The surface this binder covers on its target, a bacterial DUF4258 domain-containing protein, is mostly beta strand, with hydrophobic and aromatic side chains among charged ones, some adjoining loops and a pair of helical histidines. The binder, a 69-residue miniprotein, lays two helices across it.

Target sequence: MIKIRGLIWDDWNKEHIAKHGISVEEVEEVCHESYETVESYRKRILIEGKTRKGKALTIVLSPEDRDLQPYDNGIYYPITAFEREVEK

Starting binder: QSALVREGKRFVRALMRAIRRKRRLLLRRSGSGRLTPAGQAMQDDLEAQARNFAQQMQREEEEERRRQQ

This is the structural model for those sequences.
Amino acid sequence: MIKIRGLIWDDWNKEHIAKHGISVEEVEEVCHESYETVESYRKRILIEGKTRKGKALTIVLSPEDRDLQPYDNGIYYPITAFEREVEK
Amino acid sequence: QSALVREGKRFVRALMRAIRRKRRLLLRRSGSGRLTPAGQAMQDDLEAQARNFAQQMQREEEEERRRQQ
């Protein structure tokens, strides 16, 4: 199981998720409270979870910065996040 | 195909599935069965990101193959 200890934010990824209507707080909430890992590839992870208000998010996390320099274990950079329809 | 290639394909498929579900959400919120211009732009951006991931994974798989030689 992947444990997320912290997220790295810069102006790029904040602006990027804002284009999709997603705030830093929503991503932090899912990543620290309620998520499932759907897939992984070379430690990049695709996660799904819901905010406390029930907004269903898909989030892509990278273990490396944009120059492919790795962060410490458990530290990830959110590349993108978006809301999706919940399937029943 | 190697385990790395299979993992990459699963990741891209899962991402594309989530993006398609976002398209359905945007269509429902539009009320018309067609994406609004803003919704189309969001969808186009996500699809471009998925293509970039697939290309990057392909390069990483090629580099990994060279290291194992």

Every structure and binding outcome here is computed, not measured. Each round alters the template, meaning the best design so far.

Round 1 changes R to S at position 21, in the binder's first helix, where arginine makes a backbone-to-backbone hydrogen bond with target E85. Predicted binding improves, and this becomes the template. Serine also bonds to the backbone of E85, suggesting that a long side chain is unnecessary, though the contacts, some of which disappear elsewhere, don't explain the gain.

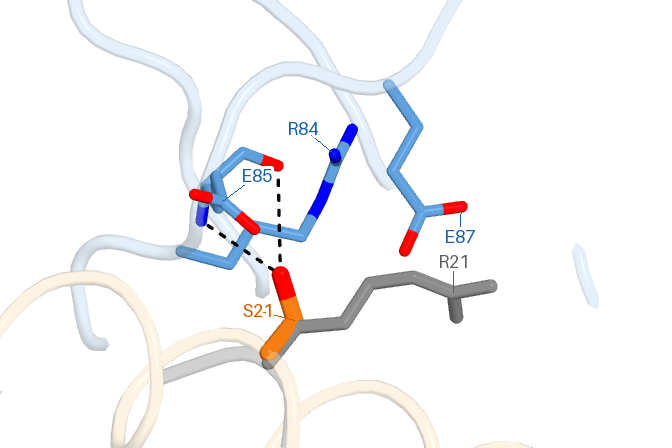
R to S at position 21 beside target R84, E85 and E87, with the old side chain gray, the new one orange and target residues blue. Dashes in these pictures mark polar contacts in a single prediction; the text goes by what most predictions agree on, which may be fewer bonds.

Round 2 changes A to K at position 14 and R to P at position 24. The alanine rests against target E39, and the arginine forms a salt bridge with target E85. This variant's modelled binding is far weaker than the template's, and it cannot be placed reliably on the target. Proline may break the helix, or lysine may crowd the interface.

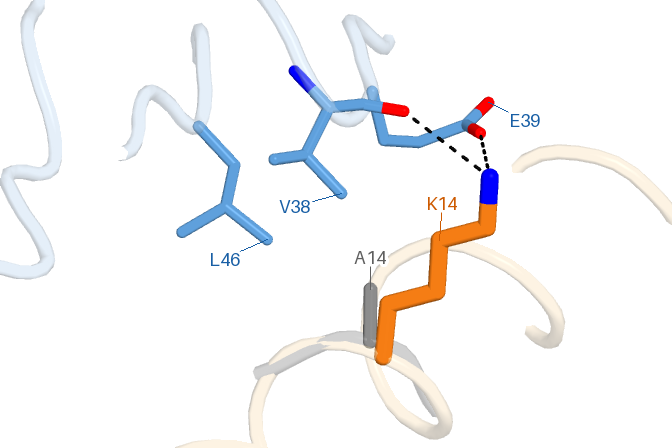
A to K at position 14, with target V38, E39 and L46.

Round 3 changes D to Y at position 45, in the second helix, where aspartate hydrogen-bonds to target H20. Predicted affinity decreases. Tyrosine leans on target H16 instead, apparently a poor trade for the polar bond.

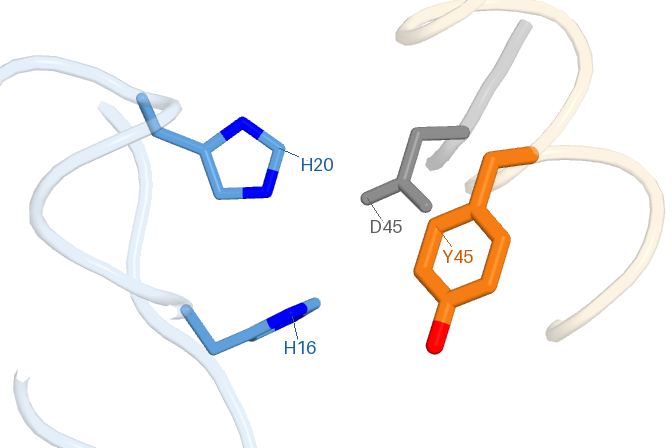
D to Y at position 45, with target H16 and H20.

Round 4 changes L to S at position 25, where leucine lies along target E83, R84 and E85. Computed binding is impaired. Serine reaches only E85, and binder S21 and R24 lose their bonds to that residue. Despite new contacts elsewhere, this edge of the interface probably needs leucine's bulk for support.

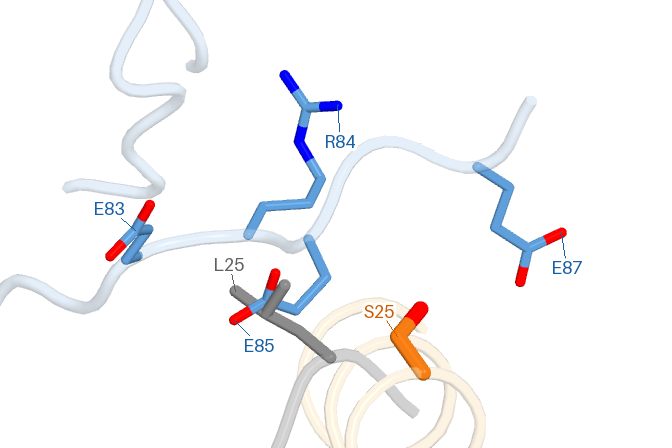
L to S at position 25, with target E83, R84, E85 and E87.

Round 5 changes Q to L at position 49 and Q to E at position 56. The first glutamine hydrogen-bonds to target H16 and T80, the second to target R44. Predicted binding is far stronger than the template's, and both changes are kept. L49 settles against target I79 and T80, while E56 touches target Y41 and forms salt bridges with R42 and R44. A greasy side chain meets a nonpolar patch and an acid meets a basic one, so either or both could be responsible.

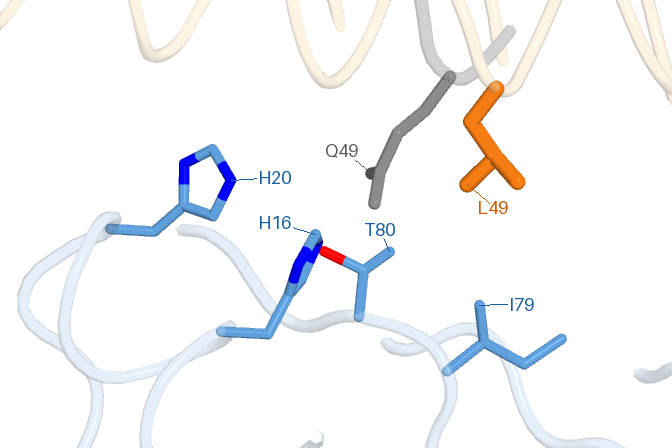
Q to L at position 49, with target H16, H20, I79 and T80.

Round 6 changes E to D at position 60. Glutamate lies against target Y41 and R42, with a hydrogen bond to the first and a salt bridge to the second. Expected affinity increases, and D60 joins the template. Aspartate gives up the packing but keeps both bonds, and binder E56 gains a backbone hydrogen bond to target Y41. The shorter acid may let the helix seat better.

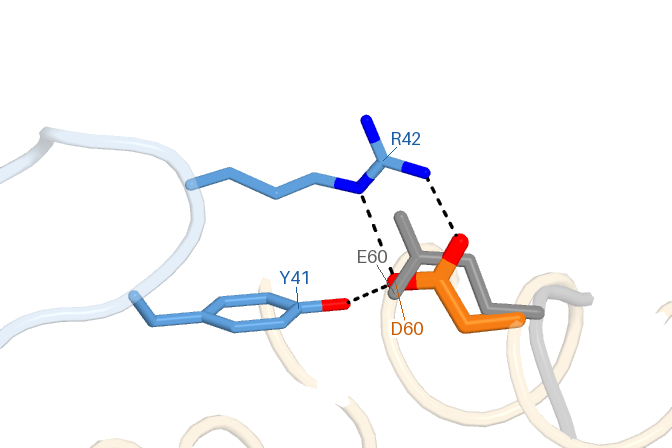
E to D at position 60, with target Y41 and R42.

Round 7 changes F to H at position 11 and L to F at position 15. F11 nestles among target E39, S40, Y41, R44, I45 and L46, while L15 touches target F82. Modelled binding is severely impaired. Histidine misses target S40 and L46, F15 spreads onto target V60 and T80 as well as F82, and binder E56 lets go of target Y41. The polar ring may suit the pocket poorly, or the added bulk at 15 may shift the fit.

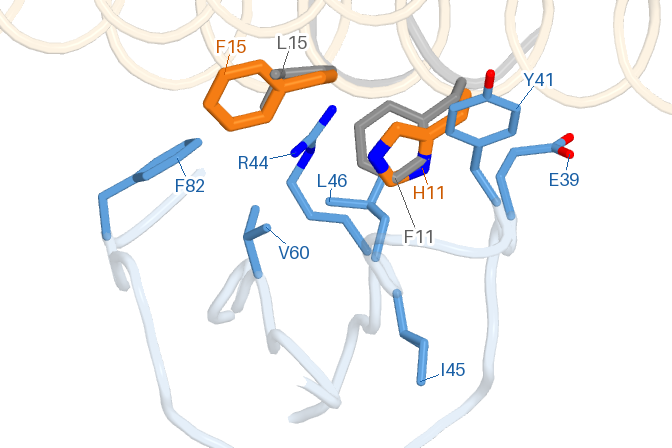
F to H at position 11 and L to F at position 15, with target residues including Y41, L46, V60 and F82.

Round 8 changes D to P at position 60, replacing the acid bonded to target Y41 and R42. The variant is predicted to bind far more weakly than the template. Proline rests against R42 and makes neither bond. Lacking a backbone amide hydrogen, it probably disturbs the helix too.

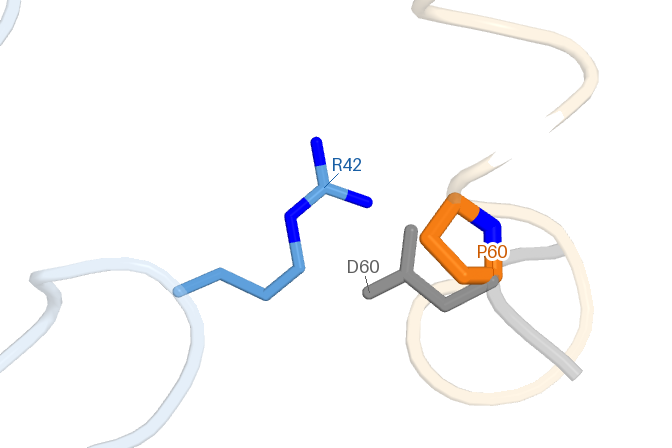
D to P at position 60 beside target R42, with the old binder laid onto the new pose.

Round 9 changes L to F at both positions 4 and 25. L4 contacts target Y41 and R42, and L25 contacts target E83 and R84. Computed affinity drops sharply. F4 keeps the same partners, but F25 shifts to target E85, and binder R29 loses its salt bridge with target E83. That hints at a poor fit at 25, although neither change is tested alone.

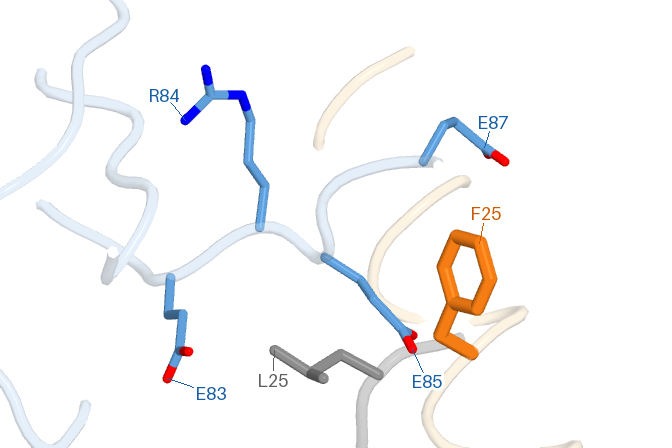
L to F at position 25, with target E83, R84, E85 and E87.

Round 10 changes A to I at position 18 and R to K at position 24. Alanine sits against target T58 and F82, and arginine pairs with target E85. Predicted binding is impaired. Isoleucine additionally reaches target R84, lysine finds no lasting partner, and binder S21 and L25 lose contacts along target residues 83 to 85. Crowding at 18 and the missing salt bridge are both plausible causes.

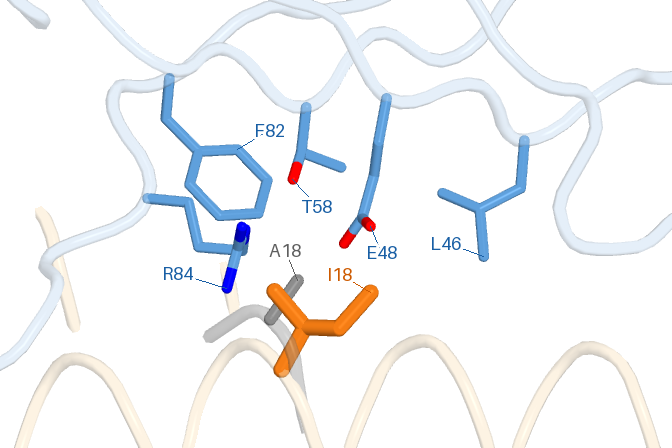
A to I at position 18, with target residues including T58, F82 and R84.

Round 11 changes D to A at position 44, where the binder has no consistent contact with the target. Modelled binding is on par with the template's, and the template stays. Alanine finds no partner either, which likely explains the indifference.

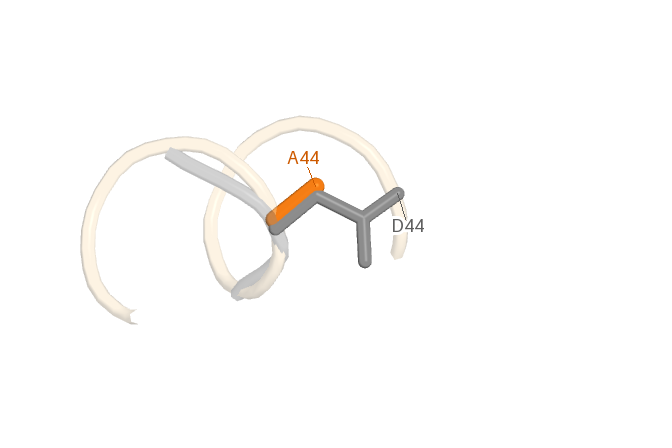
D to A at position 44, with no target residue close enough to draw.

Round 12 changes L to Q at position 49 and E to N at position 56. Leucine covers target I79 and T80, while glutamate engages target Y41 and R44. Expected affinity falls steeply. Q49 bonds to target H16 and still touches T80 but leaves I79, and N56 has no stable hold on the target. This supports the value of the L49 and E56 pair without separating their contributions.

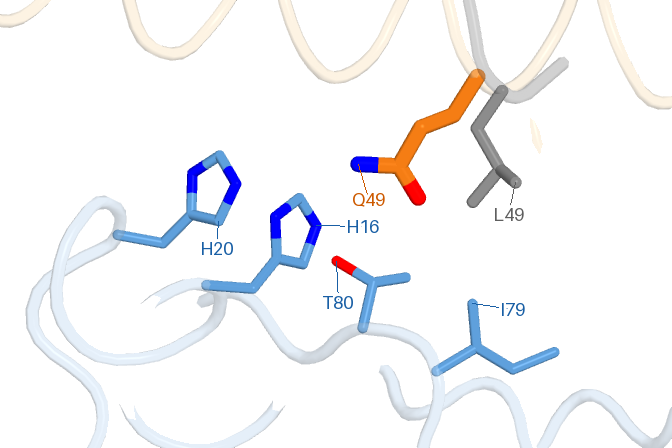
L to Q at position 49, with target H16, H20, I79 and T80.

Round 13 changes F to A at position 11, in the pocket lined by target residues 39 to 41 and 44 to 46. Computed binding is impaired. Alanine touches only target Y41, and binder L4, L49 and F53 also lose contacts. The ring seems both to fill the pocket and to help position the two helices.

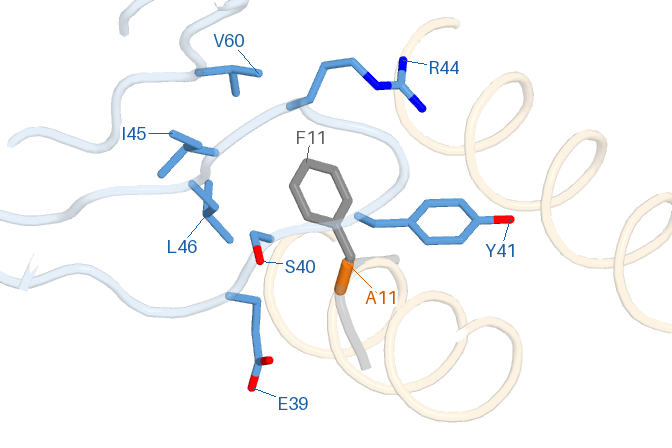
F to A at position 11, with target residues including E39, Y41, R44 and L46.

Round 14 changes A to L at position 18 and M to F at position 57. Alanine meets target T58 and F82, while methionine lies against target Y41 and makes a backbone hydrogen bond to it. Predicted binding is weaker than the template's. L18 adds target L46 and E48, while F57 keeps the hydrogen bond but loses the packing. Position 18 may have little room to spare, though both larger residues tried there come with a second change.

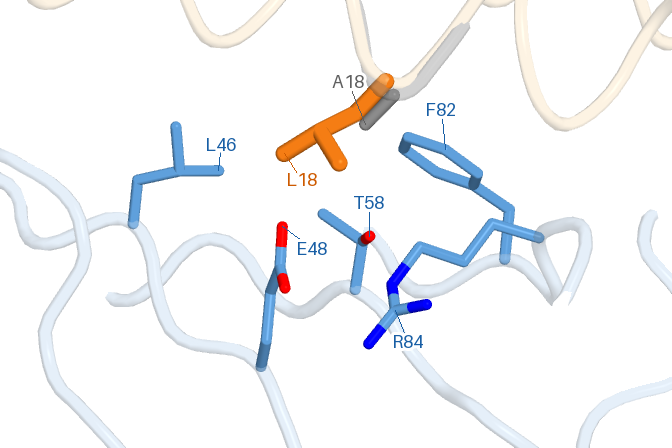
A to L at position 18, with target residues including L46, E48, T58 and F82.

Round 15 changes I to N at position 19, where isoleucine only grazes target F82. Modelled affinity decreases greatly, and no dependable bound arrangement emerges. So slight a contact doesn't explain this. Perhaps isoleucine helps hold the binder's own helices together.

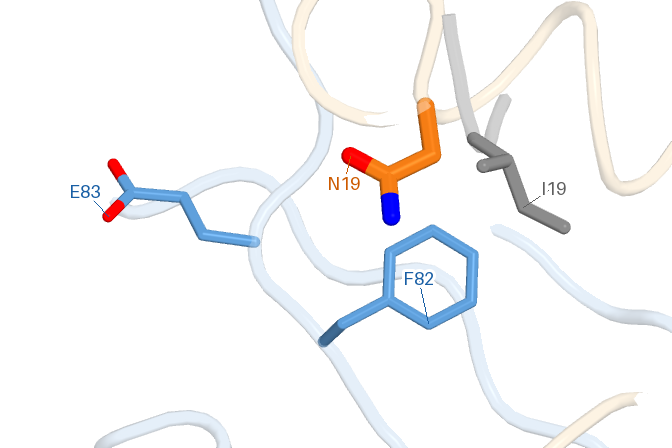
I to N at position 19, with target F82 and E83.

Round 16 changes R to N at position 10, where arginine lies against target E39 and forms a salt bridge with it. Predicted binding is preserved, and the template keeps R10. Asparagine retains the contact without the charge pairing, suggesting that this bridge adds little.

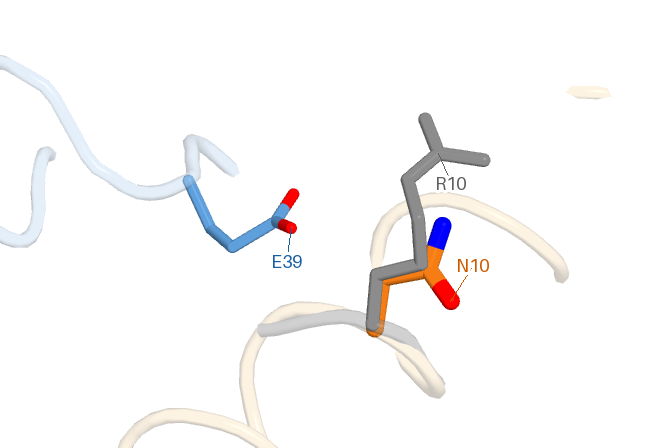
R to N at position 10, with target E39.

Round 17 changes K to A at position 22 and M to V at position 57. Lysine touches target F82, and methionine has its packing and backbone bond with target Y41. Computed binding is stronger than the template's, so both changes carry forward. The smaller residues keep those contacts, while binder M42 gains target F82 and binder F53 gains target Y41. Trimming one or both flexible side chains may let their neighbors close in.

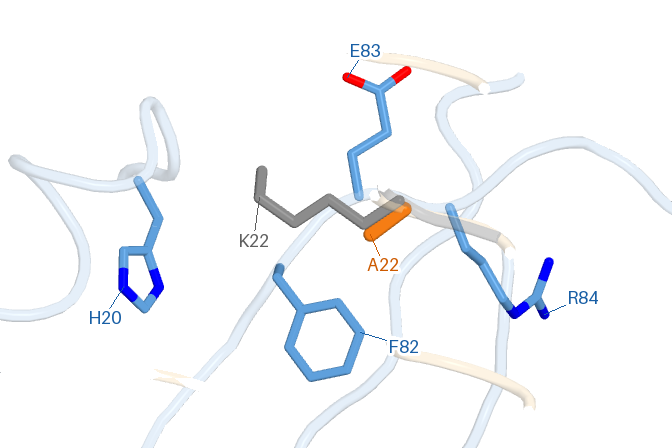
K to A at position 22, with target H20, F82, E83 and R84.

Round 18 changes R to Y at position 24 and L to F at position 46. Arginine forms a salt bridge with target E85, and leucine contacts target H20 and F82. Expected affinity is maintained, and the template stays. Tyrosine just brushes E85, while phenylalanine keeps leucine's partners. Both positions may be tolerant, or the effects may cancel.

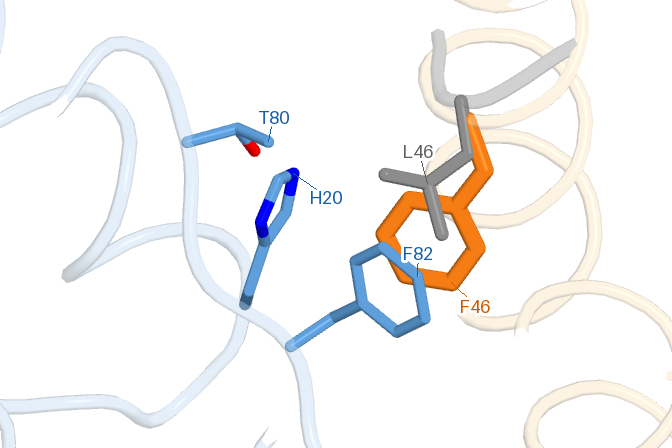
L to F at position 46, with target H20, T80 and F82.

Round 19 changes E to Q at position 7, where glutamate skims target S40 and Y41. Predicted binding is preserved, and the change is not kept. Glutamine's contact is just as faint, so charge here probably matters little.

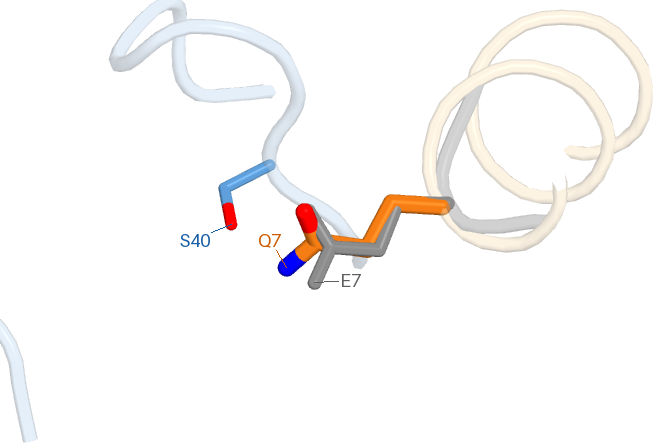
E to Q at position 7, with target S40.

The best design overall comes from round 17 and is predicted to bind far better than the start. It carries R to S at position 21, K to A at 22, Q to L at 49, Q to E at 56, M to V at 57 and E to D at 60.

Final binder: QSALVREGKRFVRALMRAIRSARRLLLRRSGSGRLTPAGQAMQDDLEALARNFAQEVQRDEEEERRRQQ

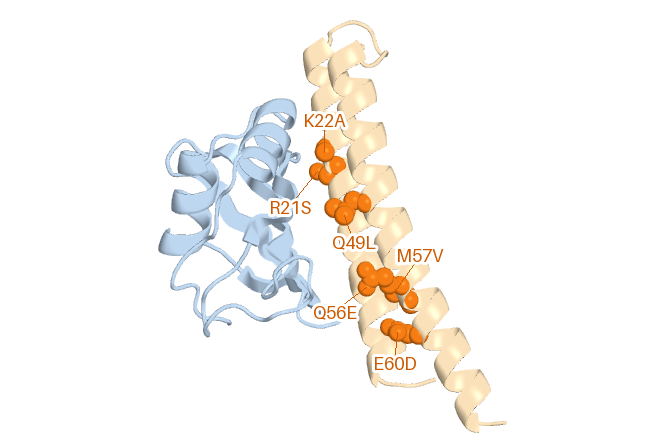
The final complex, with the target pale blue, the binder pale orange and side chains that differ from the start as orange spheres.

For this target, the predictions favor a hydrophobic center with well-placed polar groups around it. On the binder's first helix, that means phenylalanine at 11 in the pocket around target Y41 and L46, isoleucine at 19, and leucine at 25 along target E83 to E85, with serine nearby at 21. The favored design also puts small alanines at 18 and 22 against target F82. On the second helix, the models prefer leucine at 49 against target T80, compact valine at 57 against target Y41, aspartate at 45 by the target's histidines, and glutamate at 56 with aspartate at 60 facing target R44 and R42. The preferences at 18, 22, 49, 56 and 57 rest on paired changes.

The predictions disfavor proline in either helix, small or polar replacements at binder positions 11, 19 and 25, and probably extra bulk at 18 and 25. Binder positions 7, 10 and 44 tolerate the substitutions tried and look like the easiest places to vary.